Mutating a nanobody against a DinB-like domain-containing protein

The starting design was this nanobody: QVQLVESGGGLVQAGGSLRLSCAASGYTLFLDKMGWYRQAPGKERELVAGIRIADGSTYYADSVKGRFTISRDNAKNTVYLQMNSLKPEDTAVYYCAAESLTDDEFNYWGQGTQVTVSS

Its target was a DinB-like domain-containing protein: MTKSDVLAKLEYFNMVHGVTLRAIGAFSDQELDYRPKPNMRTPREIIFHIYTQELLIEAVRSGTFNAEIASRSNPEDPAVAPEVKALSSVNKLRDYAEKCHRRAESSIKGMSELELTRPVESPFGTYPVWRYLEFAYDEHWHHRGQLYTYLRLLGKEPPMLYDYVASHK

This is the structural model for those sequences.
Amino acid sequence: MTKSDVLAKLEYFNMVHGVTLRAIGAFSDQELDYRPKPNMRTPREIIFHIYTQELLIEAVRSGTFNAEIASRSNPEDPAVAPEVKALSSVNKLRDYAEKCHRRAESSIKGMSELELTRPVESPFGTYPVWRYLEFAYDEHWHHRGQLYTYLRLLGKEPPMLYDYVASHK
Amino acid sequence: QVQLVESGGGLVQAGGSLRLSCAASGYTLFLDKMGWYRQAPGKERELVAGIRIADGSTYYADSVKGRFTISRDNAKNTVYLQMNSLKPEDTAVYYCAAESLTDDEFNYWGQGTQVTVSS
Repeated sequence: MTKSDVLAKLEYFNMVHGVTLRAIGAFSDQELDYRPKPNMRTPREIIFHIYTQELLIEAVRSGTFNAEIASRSNPEDPAVAPEVKALSSVNKLRDYAEKCHRRAESSIKGMSELELTRPVESPFGTYPVWRYLEFAYDEHWHHRGQLYTYLRLLGKEPPMLYDYVASHK
Repeated sequence: QVQLVESGGGLVQAGGSLRLSCAASGYTLFLDKMGWYRQAPGKERELVAGIRIADGSTYYADSVKGRFTISRDNAKNTVYLQMNSLKPEDTAVYYCAAESLTDDEFNYWGQGTQVTVSS
């Protein structure tokens, strides 16, 4: 895996992020607290989880897994209740999403090929740092599927899945 | 959740230099920006310099441009303010400040460190 290969993956991830931003924009502020069942996350909590997971990319740069960061990407963790609550509107969620994604992007661009290939030991296996870009990508697809389901339950039509050119809303 | 601890203040003659340090601890990955404010007696607190963590972009007040340099040590979560060509007008308490990814303003503050520049 070369740095050039990883930058190509990042380019695709930027497009995936753009579609997630459109999904966020399809909710209203009032809908951010929609909880279909007591044990399910709200849209606010799902979006917090998606983008806080992107901070793991920077966190593993040294080859050390940060369990505290991983735990604090879960909106159920009481330690992050203030952060989740601060995301009080669609506009605040979009701003948070852009900040987290820009940080992940800057981290990848700033890493050497040696840093990108450094092994990271974690409770779910040992993977090179660049794999955490793919894990963040997987979180977008998985949880965006949940957001799309929520939108339909709310009587809305979700954005086109492959409209990668529309990241401006 | 985040603590900021300043060091490096003191007494220095005009034309001298000081280097302030601010160590961030706690849950620092939520931080978006770090910076330095100062407050002279009887004056309002003013932003002196700032750095965005994601890309390292910097800001300086006009009064310190060319004399002060802000930098960050990624490995230590530490921000530095190199202050050169110090003037008596730079005399103030210097505060480290940080802004979280979820906020639009600085909401974490250090205790402050005194910088005194004698003529």

All structures and binding outcomes here were computed, not measured. Residues are numbered sequentially along each chain, not by an antibody scheme, and all mutations were in the binder.

The nanobody set its three binding loops against a largely helical surface. In CDR1, Y27 lay against target R72, L29 against target I69, and F30 against target F48, T52, L55, V80 and E83. In CDR2, A54 met target R103 and S106. In CDR3, L101 and T102 both rested on target Y96, while D103 made a backbone hydrogen bond to target K99. This design was the first baseline.

1. The first mutant changed I to L at position 53 and T to K at position 102. I53 had grazed target E58 and R103, while T102 had rested on target E83, L87 and Y96. The pair was expected to hurt binding greatly. No reliable placement emerged, but lysine may have been too long for the threonine's site.

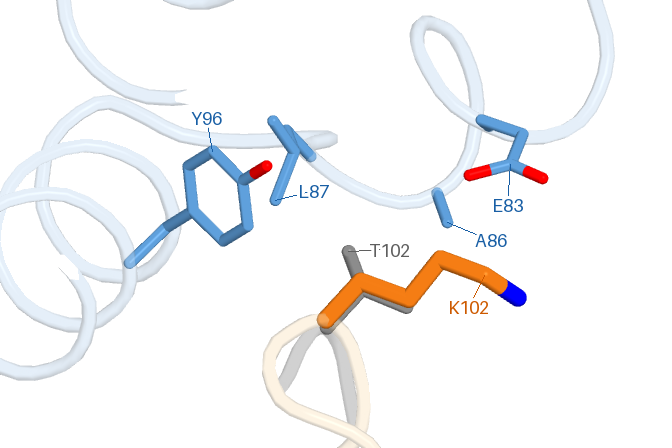
T to K at position 102 beside target E83, A86, L87 and Y96, with the old side chain gray, the new orange and target residues blue. The close-ups each come from a single predicted structure, whose polar contacts are dashed; some don't hold up in repeat predictions, and the text doesn't count them.

2. Next came I to K at position 53 and S to L at position 100. I53 had brushed target E58 and R103, and S100 target K99. These mutations were expected to help, and both entered the baseline. K53 lay against target R103 despite their shared positive charge, while L100 only skimmed target E83 and K99. Added packing may have outweighed the repulsion.

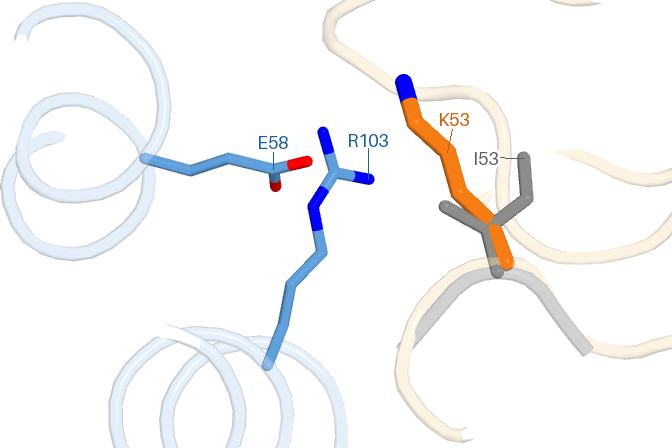
I to K at position 53, with target E58 and R103.

3. This mutant combined D to Q at position 55, which had grazed target S106, with T to I at position 102, seated on target E83, L87 and Y96. It was expected to hurt badly. Q55 brushed target R102, and I102 added target A86. The backbone hydrogen bond to target K99 passed from binder D103 to L101, suggesting that the larger side chain shifted CDR3.

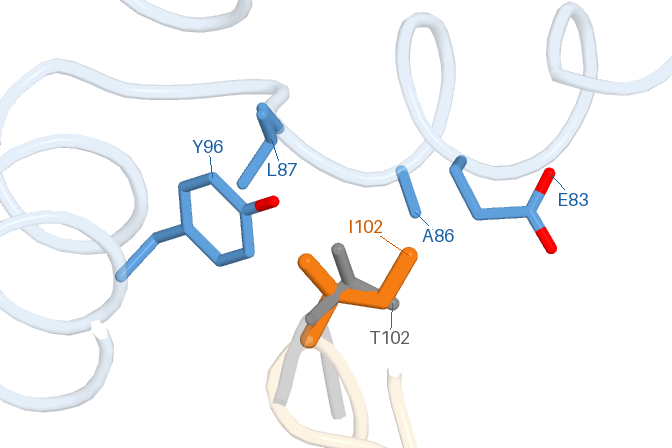
T to I at position 102, with target E83, A86, L87 and Y96.

4. In CDR1, L to I at position 29 accompanied F to M at position 30. L29 had touched target L55 and I69, and F30 the broad patch around target L55 and V80. The mutant was expected to help and became the baseline. I29 added target E58, while M30 lay on target Y96 instead. Binder Y27 traded target A79 for E68, and binder D32 gained a salt bridge to target K99, so the loop as a whole may have settled more favorably.

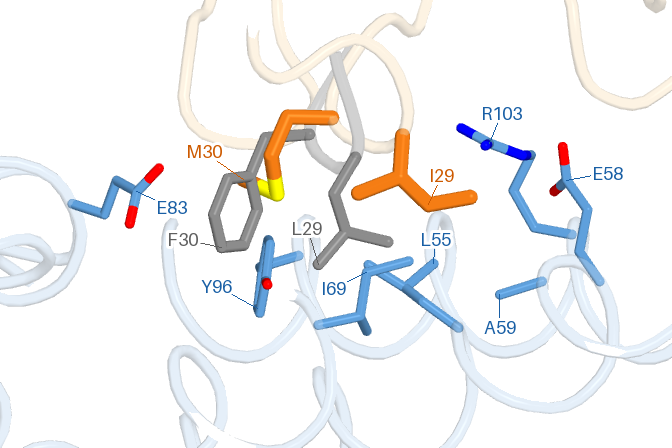
L to I at position 29 and F to M at position 30, near target L55, E58, I69 and Y96.

5. K to Y at position 53 was paired with L to I at position 100. In this baseline, K53 had leaned on target R103 and formed a salt bridge with target E58, while L100 had grazed target K99. The changes were expected to hurt. Y53 only skimmed target R103, and I100 target E83. Losing the salt bridge probably contributed, as may lost packing by binder D32 and A54.

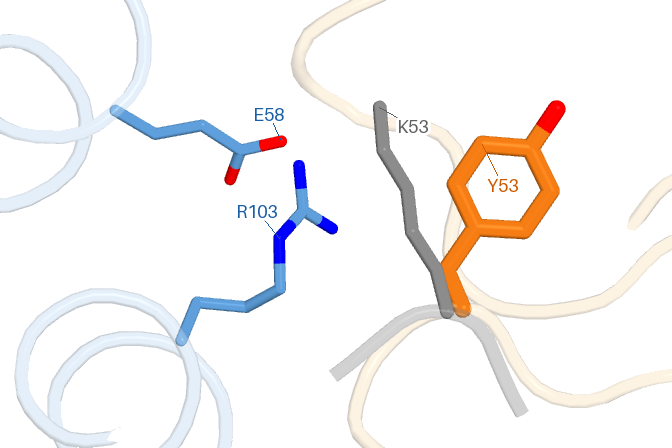
K to Y at position 53, with target E58 and R103.

6. The mutations were I to E at position 29, which had packed against target L55, E58 and I69, and T to V at position 102, on target E83, L87 and Y96. Together they were expected to hurt. V102 added target A86. E29 hydrogen-bonded to target N66 but approached target E68, and binder K53 lost its salt bridge. An acid probably suited this partly hydrophobic, partly acidic patch poorly.

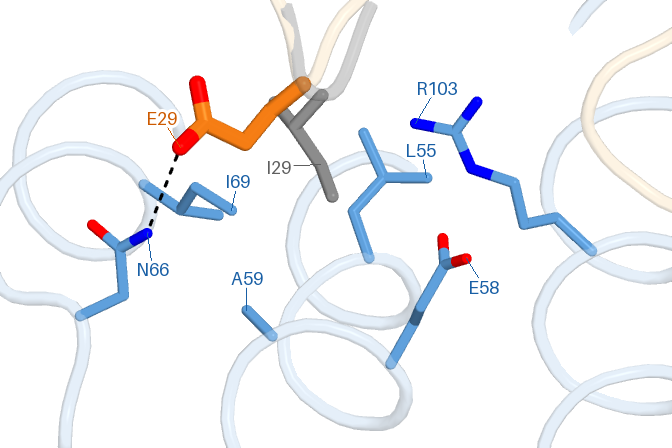
I to E at position 29, near target L55, E58, N66 and I69.

7. CDR3 received L to H at position 101 and D to L at position 104. L101 had nestled against target L55, Y96 and K99, whereas D104 had scarcely reached target K92. This was expected to hurt severely. The binder could not be placed reliably, perhaps because polar histidine was a poor substitute for a well-packed leucine.

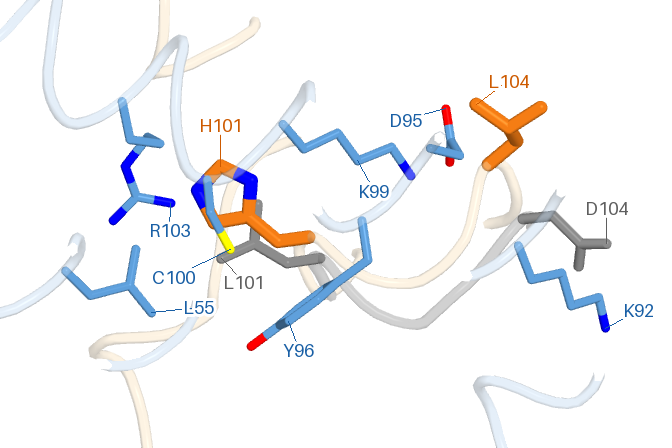
L to H at position 101 and D to L at position 104, overlaid on the baseline pose near target L55, K92, Y96 and K99.

8. I to V at position 29 came with L to F at position 31. Both old residues had made backbone hydrogen bonds to target R103, and I29 had covered target L55, E58 and I69. The combination was expected to hurt greatly. V29 moved to target R72, F31 found no steady partner, and both hydrogen bonds vanished. Altered side-chain sizes may have unseated CDR1.

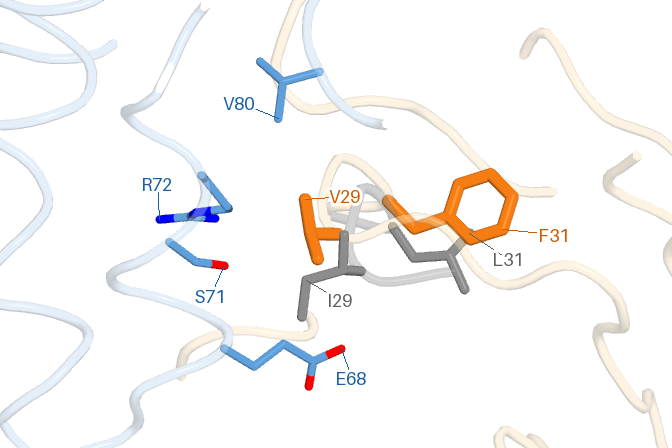
I to V at position 29 and L to F at position 31, with the old binder overlaid on the new pose near target E68, S71, R72 and V80.

9. Here I to L at position 29 joined K to M at position 53. I29 had touched target L55, E58 and I69, and K53 had paired with target E58. The mutant was expected to hurt binding. L29 kept target L55 and its backbone hydrogen bond, but M53 held no steady contact. Reduced packing and the missing salt bridge were both plausible causes.

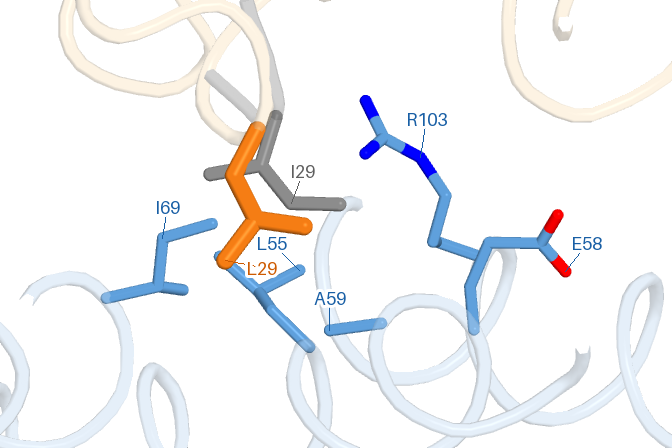
I to L at position 29, near target L55, E58, I69 and R103.

10. Adjacent residues changed, L to W at position 100 and L to Y at position 101. L100 had brushed target K99, while L101 had sat against target L55, Y96 and K99. These aromatic replacements were expected to hurt considerably. No dependable pose resulted, so crowding by the rings was only a possible explanation.

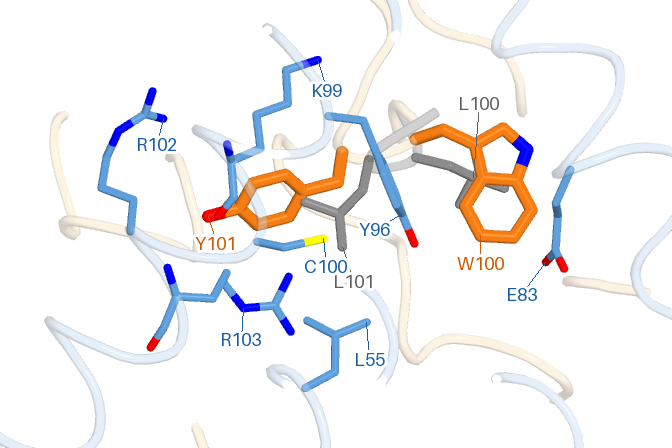
L to W at position 100 and L to Y at position 101, overlaid on the baseline pose near target L55, E83, Y96 and K99.

11. This mutant carried L to N at position 31 and R to K at position 52. L31 had made a backbone hydrogen bond to target R103, and R52 had sat near the like-charged target R102. The pair was expected to hurt. N31 kept the bond, and K52 had no steady partner. The contacts did not explain the result.

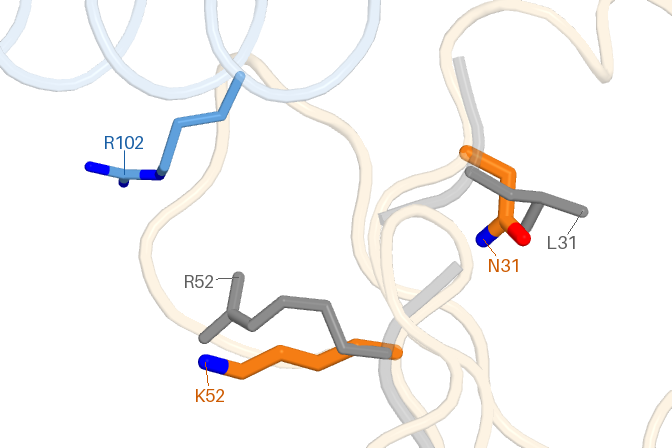
L to N at position 31 and R to K at position 52, with target R102.

12. L to Q at position 101 was combined with T to Y at position 102. The old residues had shared target Y96 and touched target L55 and L87, respectively. The mutations were expected to hurt badly, and no trustworthy placement was found. Glutamine's polarity or tyrosine's bulk may have disrupted this largely hydrophobic contact.

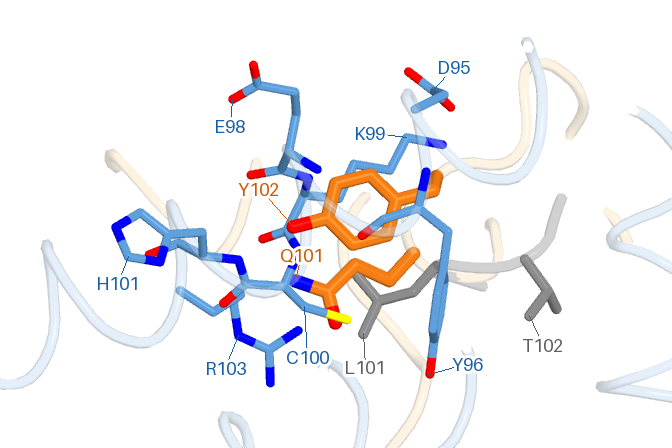
L to Q at position 101 and T to Y at position 102, overlaid on the baseline pose near target Y96, K99 and C100.

13. Next were Y to K at position 27, which had lain across target E68, I69 and R72, and K to D at position 53, the partner of target E58. They were expected to hurt greatly. K27 formed a salt bridge with target E83, and D53 with target R103, but they also faced like charges at target R72 and E58, respectively. Repulsion and lost packing probably outweighed the new bridges.

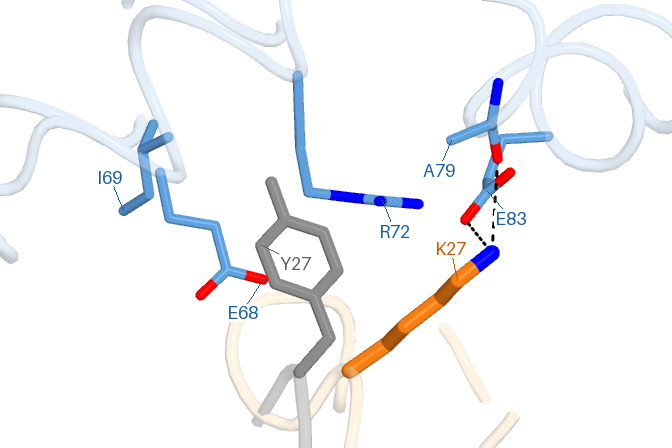
Y to K at position 27, with target E68, I69, R72, A79 and E83.

14. I to W at position 29 accompanied L to E at position 100. I29 had fitted against target L55, E58 and I69, and L100 had grazed target K99. This mutant was expected to hurt severely. W29 kept target I69 but lost target L55 and E58, while E100 approached the acidic target E83. Poor fit and repulsion may both have contributed.

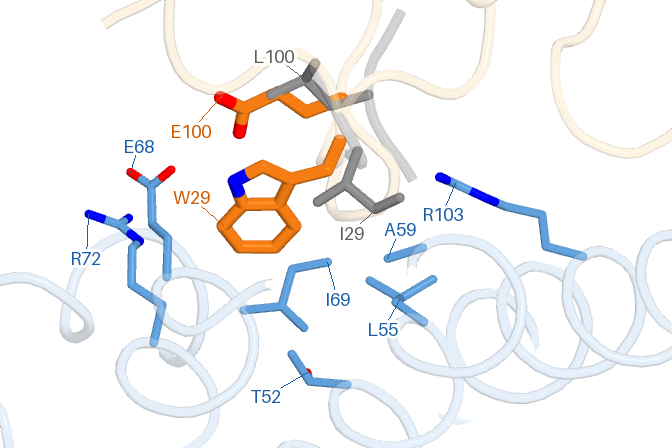
I to W at position 29 and L to E at position 100, with target L55, E68, I69 and R103.

15. The changes were L to I at position 31, whose backbone had bonded to target R103, and R to D at position 52, which had faced target R102. They were expected to help, and both joined the baseline. I31 kept its hydrogen bond, and D52 formed a salt bridge with target R102. Turning repulsion into attraction plausibly offset backbone hydrogen bonds lost by binder A54 and L101, although neither mutation was tested alone.

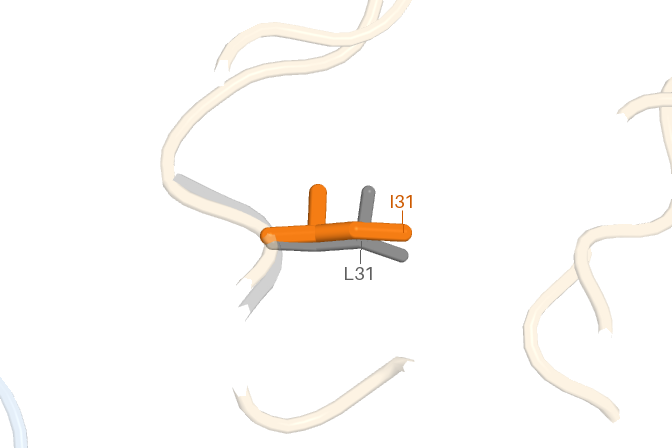
L to I at position 31, with no target residue close enough to draw.

16. E to D at position 99 was paired with L to I at position 101. Binder E99 had just reached target K99, and L101 had rested on target L55, Y96 and K99. These conservative mutations were expected to hurt. D99 had no steady partner, while I101 kept the leucine's contacts and added target C100. The contacts offered no clear reason.

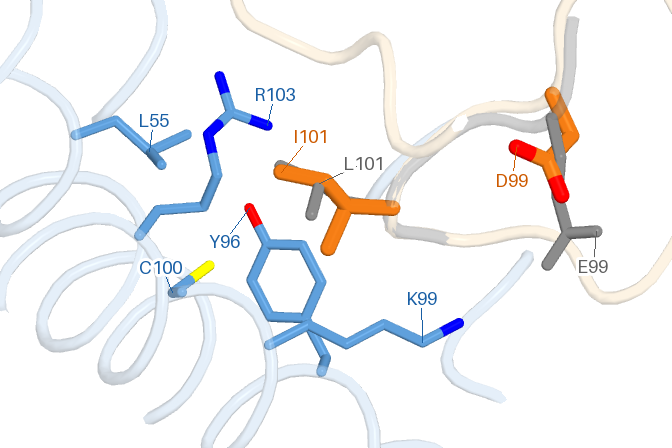
E to D at position 99 and L to I at position 101, near target L55, Y96, K99 and C100.

17. L to E at position 101 came with D to E at position 104. L101 had packed against target L55, Y96 and K99, and D104 had skimmed target K92. The pair was expected to hurt greatly. No reliable pose emerged, possibly because burying a charge in the leucine's place was costly.

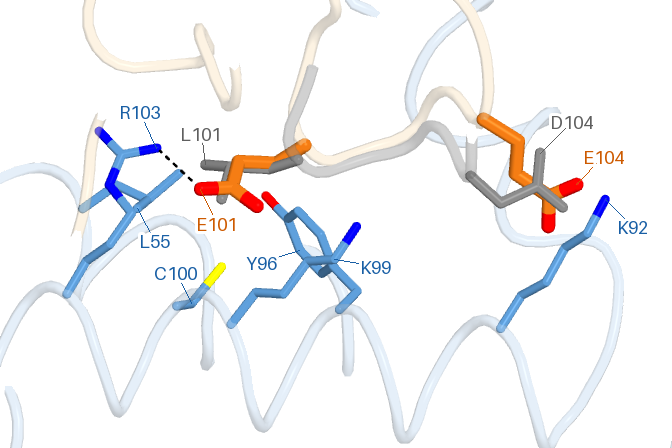
L to E at position 101 and D to E at position 104, overlaid on the baseline pose near target L55, K92, Y96 and K99.

The best design was mutant 15, which carried I29, M30, I31, D52, K53 and L100. Its interface was modelled with confidence, and it was predicted to bind far better than the starting design.

Its sequence was: QVQLVESGGGLVQAGGSLRLSCAASGYTIMIDKMGWYRQAPGKERELVAGIDKADGSTYYADSVKGRFTISRDNAKNTVYLQMNSLKPEDTAVYYCAAELLTDDEFNYWGQGTQVTVSS

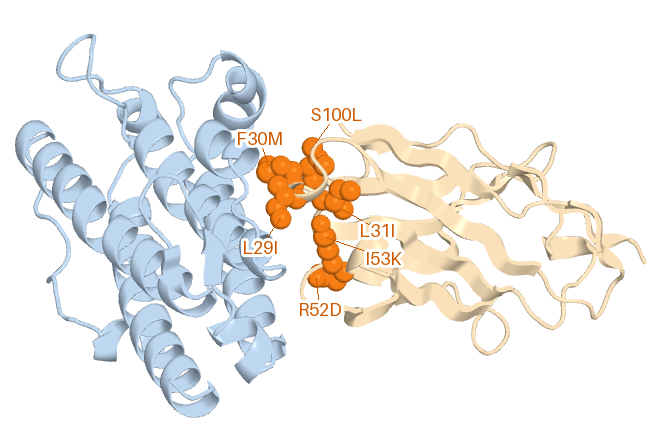
The final complex, with the target pale blue, the binder pale orange and side chains that differ from the start as orange spheres.

Against this target, the predictions favored medium-sized hydrophobic side chains around target L55: isoleucine at binder position 29, reaching target I69, and leucine at position 101, reaching target Y96. Alongside them, they favored tyrosine at position 27 across target E68, I69 and R72, and a small threonine at position 102 by target L87. They also favored complementary charges, pairing binder D32, D52 and K53 with target K99, R102 and E58, respectively. Backbone hydrogen bonds from binder positions 29 and 31 to target R103, and from position 103 to target K99, completed the preferred arrangement.

The predictions disfavored mutants that replaced binder L101 or T102, removed the positive charge at position 53, or put a smaller, bulkier or acidic residue at position 29. Because mutations always came in pairs, each single-position preference remained an inference.